Mutating a minibinder against a heavy metal resistance protein

The target is a heavy metal resistance protein from Pseudomonadota, or possibly one domain of it: MSVTRSIILTLVLSTLAAAMERRIDGLERDYAARRKVLEAEMRAANAELAQAIQEQHSYTPKVQAAIDRFHMAMGALQKESIQHVIAMRAVLTPQQAARFDDTVVKNLTEQAQ

The starting binder has 87 residues: SLLAWFEEAYAETARDLARVMRRRNRRYAEVDRGGGIPSDDQEREISALEAEAFTLIQRLVPLPGAVRFARRTLRESPNPFLQSFLG

Backbone model:
Amino acid sequence: MSVTRSIILTLVLSTLAAAMERRIDGLERDYAARRKVLEAEMRAANAELAQAIQEQHSYTPKVQAAIDRFHMAMGALQKESIQHVIAMRAVLTPQQAARFDDTVVKNLTEQAQ
Amino acid sequence: SLLAWFEEAYAETARDLARVMRRRNRRYAEVDRGGGIPSDDQEREISALEAEAFTLIQRLVPLPGAVRFARRTLRESPNPFLQSFLG
């Protein structure tokens, strides 16, 4: 009885862990793919801005459009990255979550220097 | 850093899981030495330890993903916000 129960418990826990790990790996891959798209969009927007400045030497609708494009991609990257990190908070104990929050606040406020 | 925070949370949770499993395994060995039929008290304690292990595994499993996410992002992205936020 005891050996069988231990074997069954180990198999159940291992199977659960493997299934959860596959899901988490998928979410990590999805974030990484989205980050790369947004970073490429930011680079394209800066190239568009540089071209508009070289052609027109003034603040034109093309300059404004490039700035808006960059801003939207940058904002989306920041939002999605913070959302991804905050999703991890859900598995923490209240004490861990408080320390997590302190670290997040520190990183965000020290970055603002 | 947030990466270090994820690494520390993983290590803490893994240590707790190992401790719970060692205690569970000791209790089971005691049952086997006593003929393999647990008392009601033994069964309650073993079941409680198994439930605790299950909870700890649910907490543990997402943390390697969080570490990999942070490490990959810090390695691949030149973005200053991401470098500061995660590093």

The site is mostly helical. The binder's first two helices meet target R5 and L9, and its second helix continues past target L13, L16 and M20 to a charged stretch running from E21 to E39. Residues from all three binder helices cover a largely hydrophobic target surface that includes I82, V85, F100 and L108. Every structure and binding effect described here is computed, not measured.

Each variant is made from the incumbent, the best design so far, and compared with it. Mutations are always in the binder.

Is E76→Y deleterious to binding of the target? Yes, it is predicted to be. Near the end of helix 2, binder E76 forms salt bridges with target R35 and K36. Tyrosine has no negative charge to offer them, which may be why the variant cannot be placed reliably on the target. The starting design remains the incumbent.

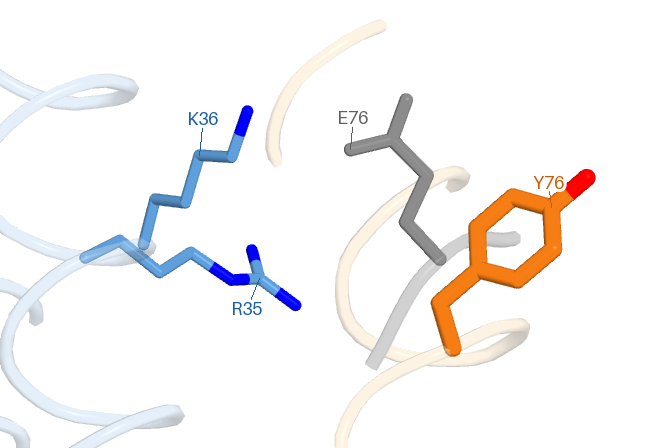
E76→Y beside target R35 and K36, with the old side chain in gray, the new one in orange and target residues in blue. Each close-up shows one of several predicted models, with close polar atoms joined by dashes; the discussion ignores those that don't recur across predictions.

Would you expect S1→H, V61→W, G65→V and R72→I to loosen the binder's hold? Yes, the modelled hold loosens greatly, and no dependable pose emerges. In the incumbent, S1 and G65 only graze the target, V61 rests on target A17 and M20, and R72 pairs with target E28. Extra bulk at binder positions 61 and 65 could crowd helix 2 off the surface, but no single mutation can be blamed.

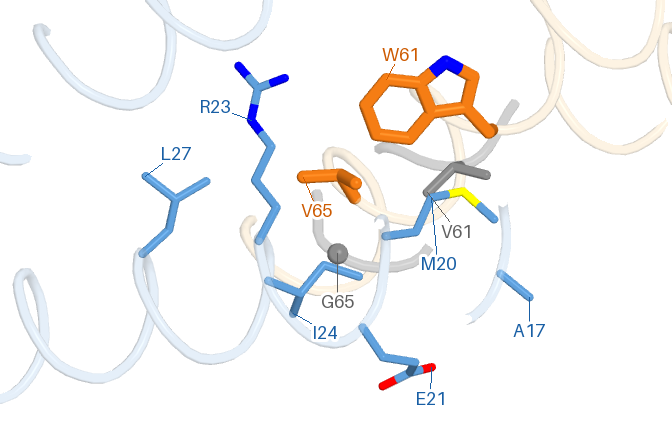
V61→W and G65→V among target A17, M20, E21, R23, I24 and L27.

Would the variant with S47→N, R68→K, E76→L and L82→P bind weaker than the incumbent, or stronger? Much weaker, by prediction. Beforehand, binder S47 hydrogen-bonds to target R5, binder R68 and E76 make salt bridges, and binder L82 lies against target R35 and L77. The new contacts are uncertain, though losing the acid at 76 and putting a helix-breaking proline in helix 3 are both plausible costs.

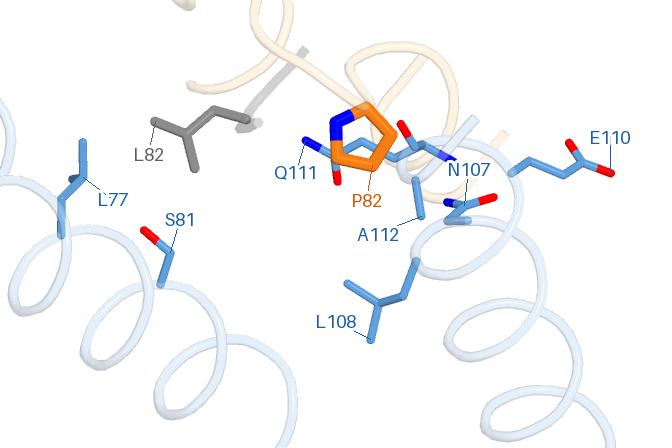
L82→P, laid onto the earlier design's pose, near target L77, S81, L108 and Q111.

Is F54→I deleterious to binding? No, it is predicted to be advantageous. On helix 2, the phenylalanine contacts target L13 and L16, whereas isoleucine sits against target V12 and L13. Binder Q58 now reaches target L16 and M20, although binder D32 loses its hydrogen bond to target S2. The smaller, branched side chain may let the helices nest more comfortably. This variant becomes the incumbent.

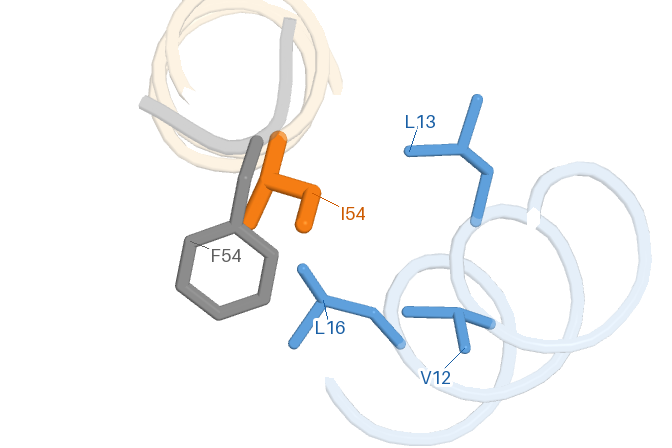
F54→I with target V12, L13 and L16.

Would you expect E50→L to loosen the hold? Yes, the computed hold is far looser, with no trustworthy placement. Binder E50, in helix 2, forms a salt bridge with target R5 while leaning on target L9. Leucine could supply hydrophobic contact but cannot complement arginine's charge, so the carboxylate appears to be what matters.

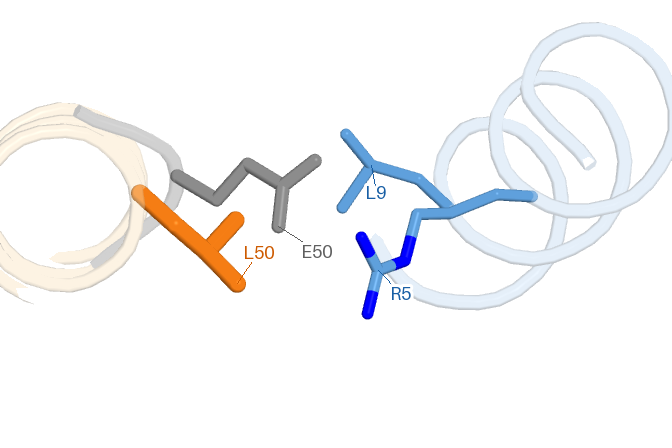
E50→L with target R5 and L9.

Would the F85→V variant bind weaker than the incumbent, or stronger? Weaker, the prediction says. From helix 3, binder F85 covers target I82, V85 and L108 and makes a backbone hydrogen bond to target N107. The new valine merely brushes target T103, V104 and N107, and is probably too short to fill the ring's place. Binder L82 gains contact with target S81, but binder L2 and W5 lose some packing.

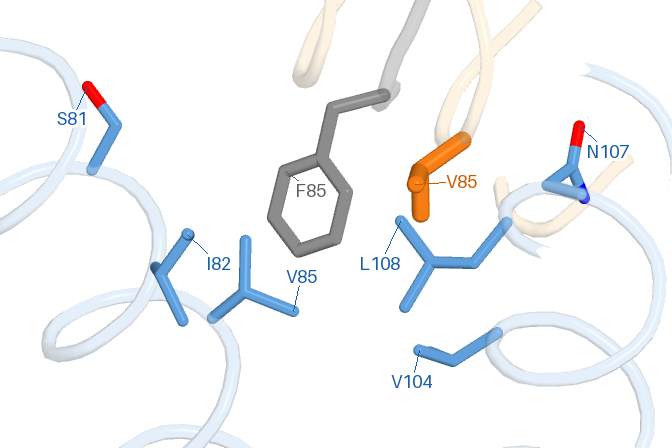
Binder F85→V among target I82, V85, V104, N107 and L108.

Are E50→I, L63→E, F69→I and E76→R together deleterious? Yes, severely so in the model, which leaves the pose unresolved. These helix 2 mutations remove the acids paired with target R5 and R35, put a charge where leucine met target V91, and take away the ring lying against target E28, Y31, H84, V85 and M88. The result fits that of E50→L, though any of the four could contribute.

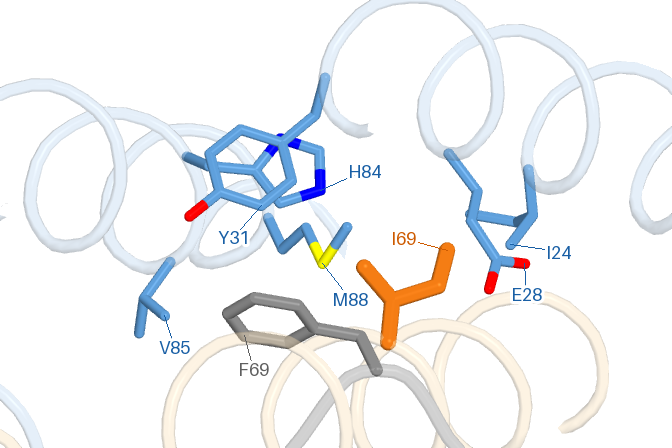
F69→I among target E28, Y31, H84, V85 and M88.

Would you expect R59→K to loosen the hold? No, the predicted hold is about the same. The helix 2 arginine rests on target T93, while lysine only skims target V91, L92 and T93. Elsewhere, binder E76 regains a salt bridge with target K36. The swap preserves charge at what seems a peripheral contact, and the incumbent keeps R59.

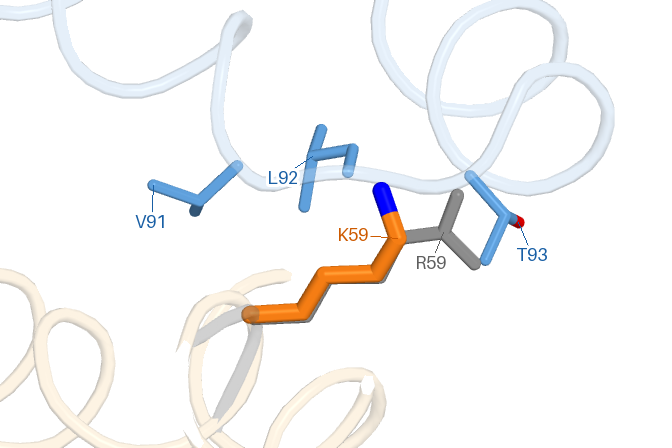
R59→K beside target V91, L92 and T93.

Would the R72→D variant bind weaker or stronger? Probably neither, as it is computed to be roughly equal. In this incumbent, R72 on helix 2 sits near the like charges of target R35 and K36. Aspartate should relieve that repulsion, but it finds no lasting partner. Binder D32 recovers its hydrogen bond to target S2. The contacts do not explain why no benefit follows, and R72 stays.

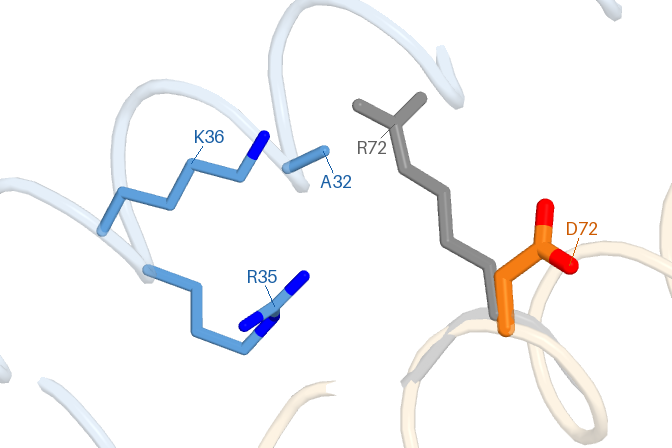
R72→D near target A32, R35 and K36.

Is R24→Y deleterious to binding? No, it is predicted to be neutral. Binder R24, in helix 1, lies against target S6 and L9 and hydrogen-bonds to that serine, but is close to the positive target R5. Tyrosine keeps the packing and sheds both the bond and the repulsion, changes that may cancel. It is not carried forward.

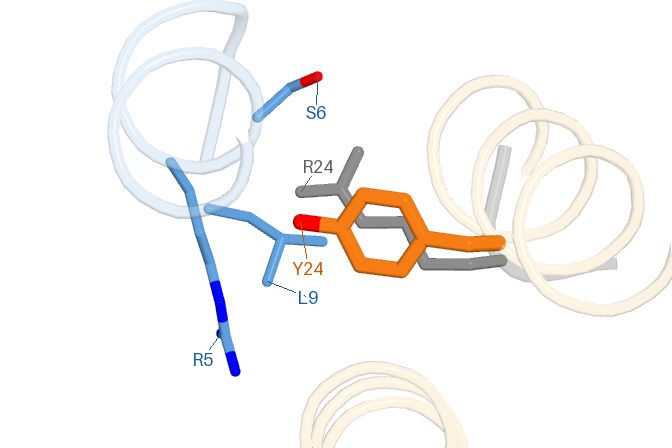
R24→Y with target R5, S6 and L9.

Would you expect A9→S, R24→K, E43→D and E76→Q to loosen the hold? Yes, the modelled hold loosens. Binder D43 preserves the salt bridge to target R5, but binder S9 loses a faint contact with target Q96, binder K24 retains only target L9, and binder Q76 gives up the salt bridge to target R35. Other contacts shift both ways. Losing the acid at 76 echoes E76→Y, although its share is not isolated here.

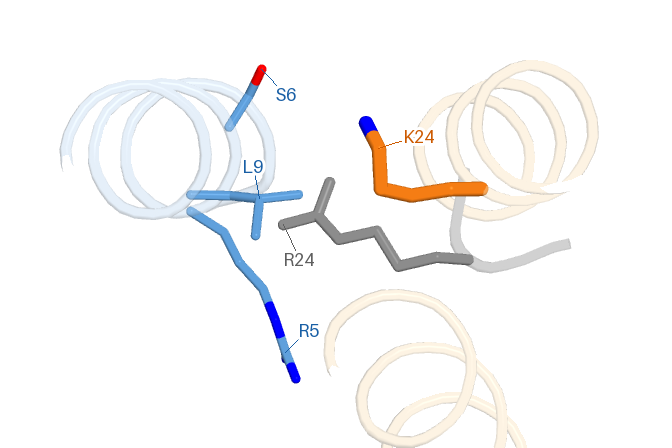
R24→K with target R5, S6 and L9.

Would the variant with D32→L, E50→M, F69→S and N79→I bind weaker or stronger? Far weaker is the prediction, and its position on the target is uncertain. Binder D32 and N79 make little contact in the incumbent. Suspicion therefore falls on the loss of binder E50's charge beside target R5, and on a small polar serine replacing the ring that covers target Y31, V85 and M88.

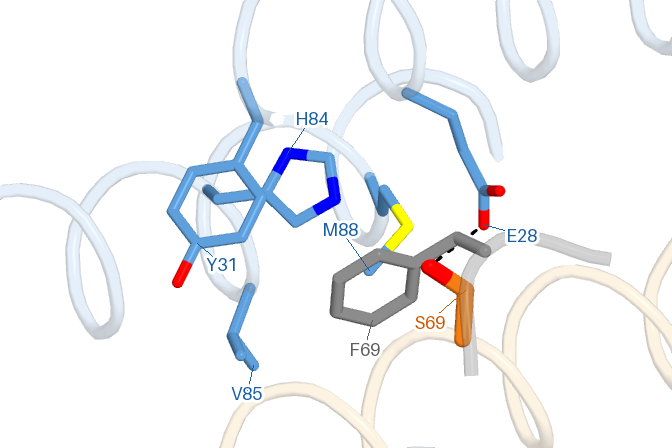
F69→S among target E28, Y31, H84, V85 and M88.

Are W5→F, R24→L, P62→A and F69→W together deleterious? Yes, predicted binding falls sharply, and no convincing complex forms in the model. In the incumbent, W5 meets target L92, Q96, R99 and F100, and P62 meets target M20, I24 and V91. Tryptophan may be too large for the closely surrounded binder position 69, but the four effects cannot be separated.

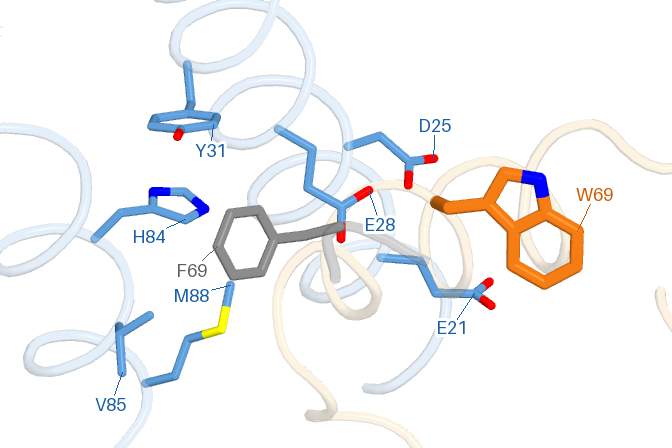
F69→W, laid onto the earlier design's pose, near target E28, Y31, H84, V85 and M88.

Would you expect P64→R to loosen the hold? No, it tightens the predicted hold greatly. Binder P64 has no stable contact with the target, whereas arginine reaches from helix 2 to form a salt bridge with target E21. Binder A53 and I57 also gain packing against target L13 and A17, respectively. The new charge pair is the likely reason, perhaps helped by removing a proline from the helix. This variant, which also carries I54, becomes the incumbent.

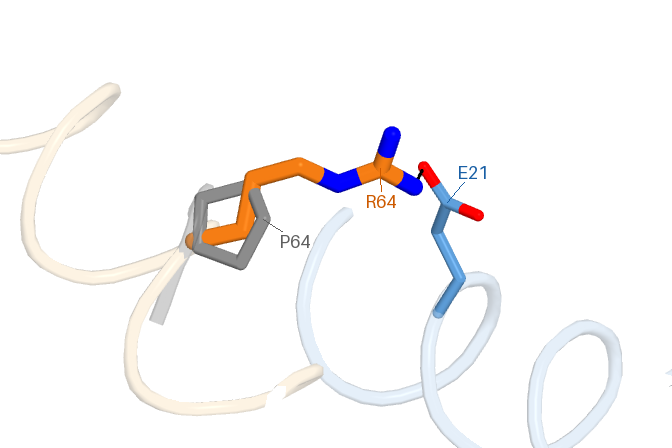
P64→R beside target E21.

Would the S77→Y variant bind weaker than the incumbent, or stronger? It is expected to bind weaker. In the loop after helix 2, binder S77 hydrogen-bonds to target E39. Tyrosine trades that bond for packing against target R35, E39 and L77, while binder N79, F81 and L82 all lose contacts. The large ring seems to displace its neighbours.

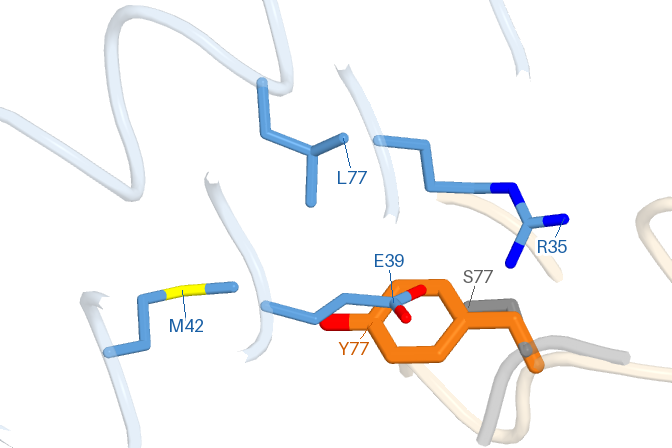
Binder S77→Y among target R35, E39, M42 and L77.

Are W5→F, R24→L, I57→H and P62→G together deleterious? No, the combination is computed to be advantageous. Binder F5 keeps the tryptophan's contacts except target T103. Binder L24 only grazes target L9, losing both the bond to target S6 and the repulsion from target R5. Binder H57 meets target L13 in place of L16 and A17, and binder G62 retains little of the proline's packing. Binder A9 and E12 gain contacts with target Q96, while some contacts at the target's N-terminus disappear.

No one mutation earns the credit. Since W5→F and R24→L are tolerated here, their earlier poor showing more likely reflects F69→W or P62→A, although the background also differs. All four mutations pass into the new incumbent.

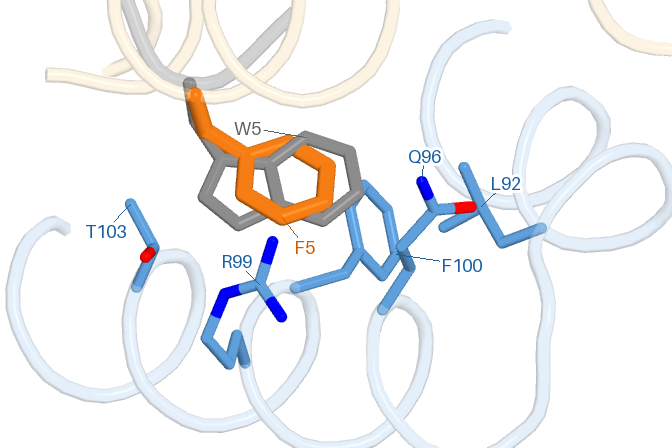
W5→F among target L92, Q96, R99, F100 and T103.

Would you expect S1→R, F6→V, E50→V and R59→K to loosen the hold? Yes, by a wide margin in the prediction. Binder R1 brings a like charge near target K106, and binder V6 gives up close packing on target M88 and F100. Binder K59 makes only light contact. Binder V50 cannot form the salt bridge to target R5, and binder E43 and I46 lose that arginine too, suggesting that E50 helps organize the whole cluster. The blame may be shared, and the incumbent stands.

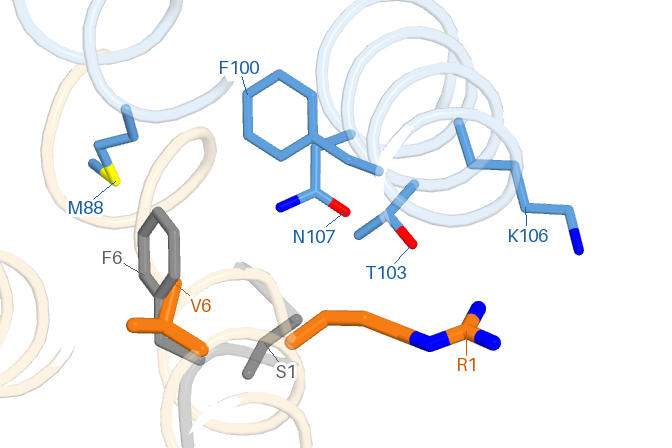
S1→R and F6→V near target M88, F100, T103, K106 and N107.

The best design overall carries W5→F, R24→L, F54→I, I57→H, P62→G and P64→R. Its interface is modelled with confidence, and it is predicted to bind far better than the start.

Its sequence is: SLLAFFEEAYAETARDLARVMRRLNRRYAEVDRGGGIPSDDQEREISALEAEAITLHQRLVGLRGAVRFARRTLRESPNPFLQSFLG

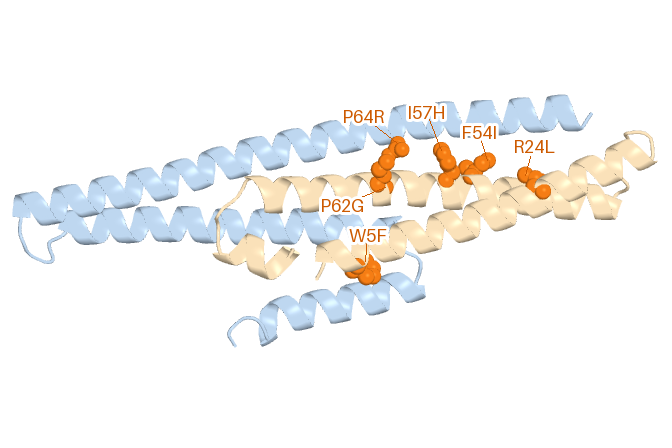
The final complex, with the target in pale blue, the binder in pale orange and side chains that differ from the start as orange spheres.

What does this target want from a binder? The predictions favor complementary charges along helix 2: glutamate at 50 for target R5, arginine at 64 for target E21, and glutamate at 76 for target R35. They also favor hydrophobic side chains of suitable size, with isoleucine at 54 against target V12 and L13, and phenylalanine at 85 over target I82, V85 and L108. Binder F5, F6 and F69 extend the packing around target M88 and F100, though the evidence for them comes only from combined mutations.

Binder positions 24, 59 and 72 tolerate the single substitutions tried. The predictions argue against removing the acids at 50 and 76, shrinking the ring at 85, or replacing the small hydrogen-bonding serine at 77 with a bulky ring. Less certainly, they discourage changing binder F69, shrinking F6, adding bulk at 61 and 65, or putting proline in helix 3.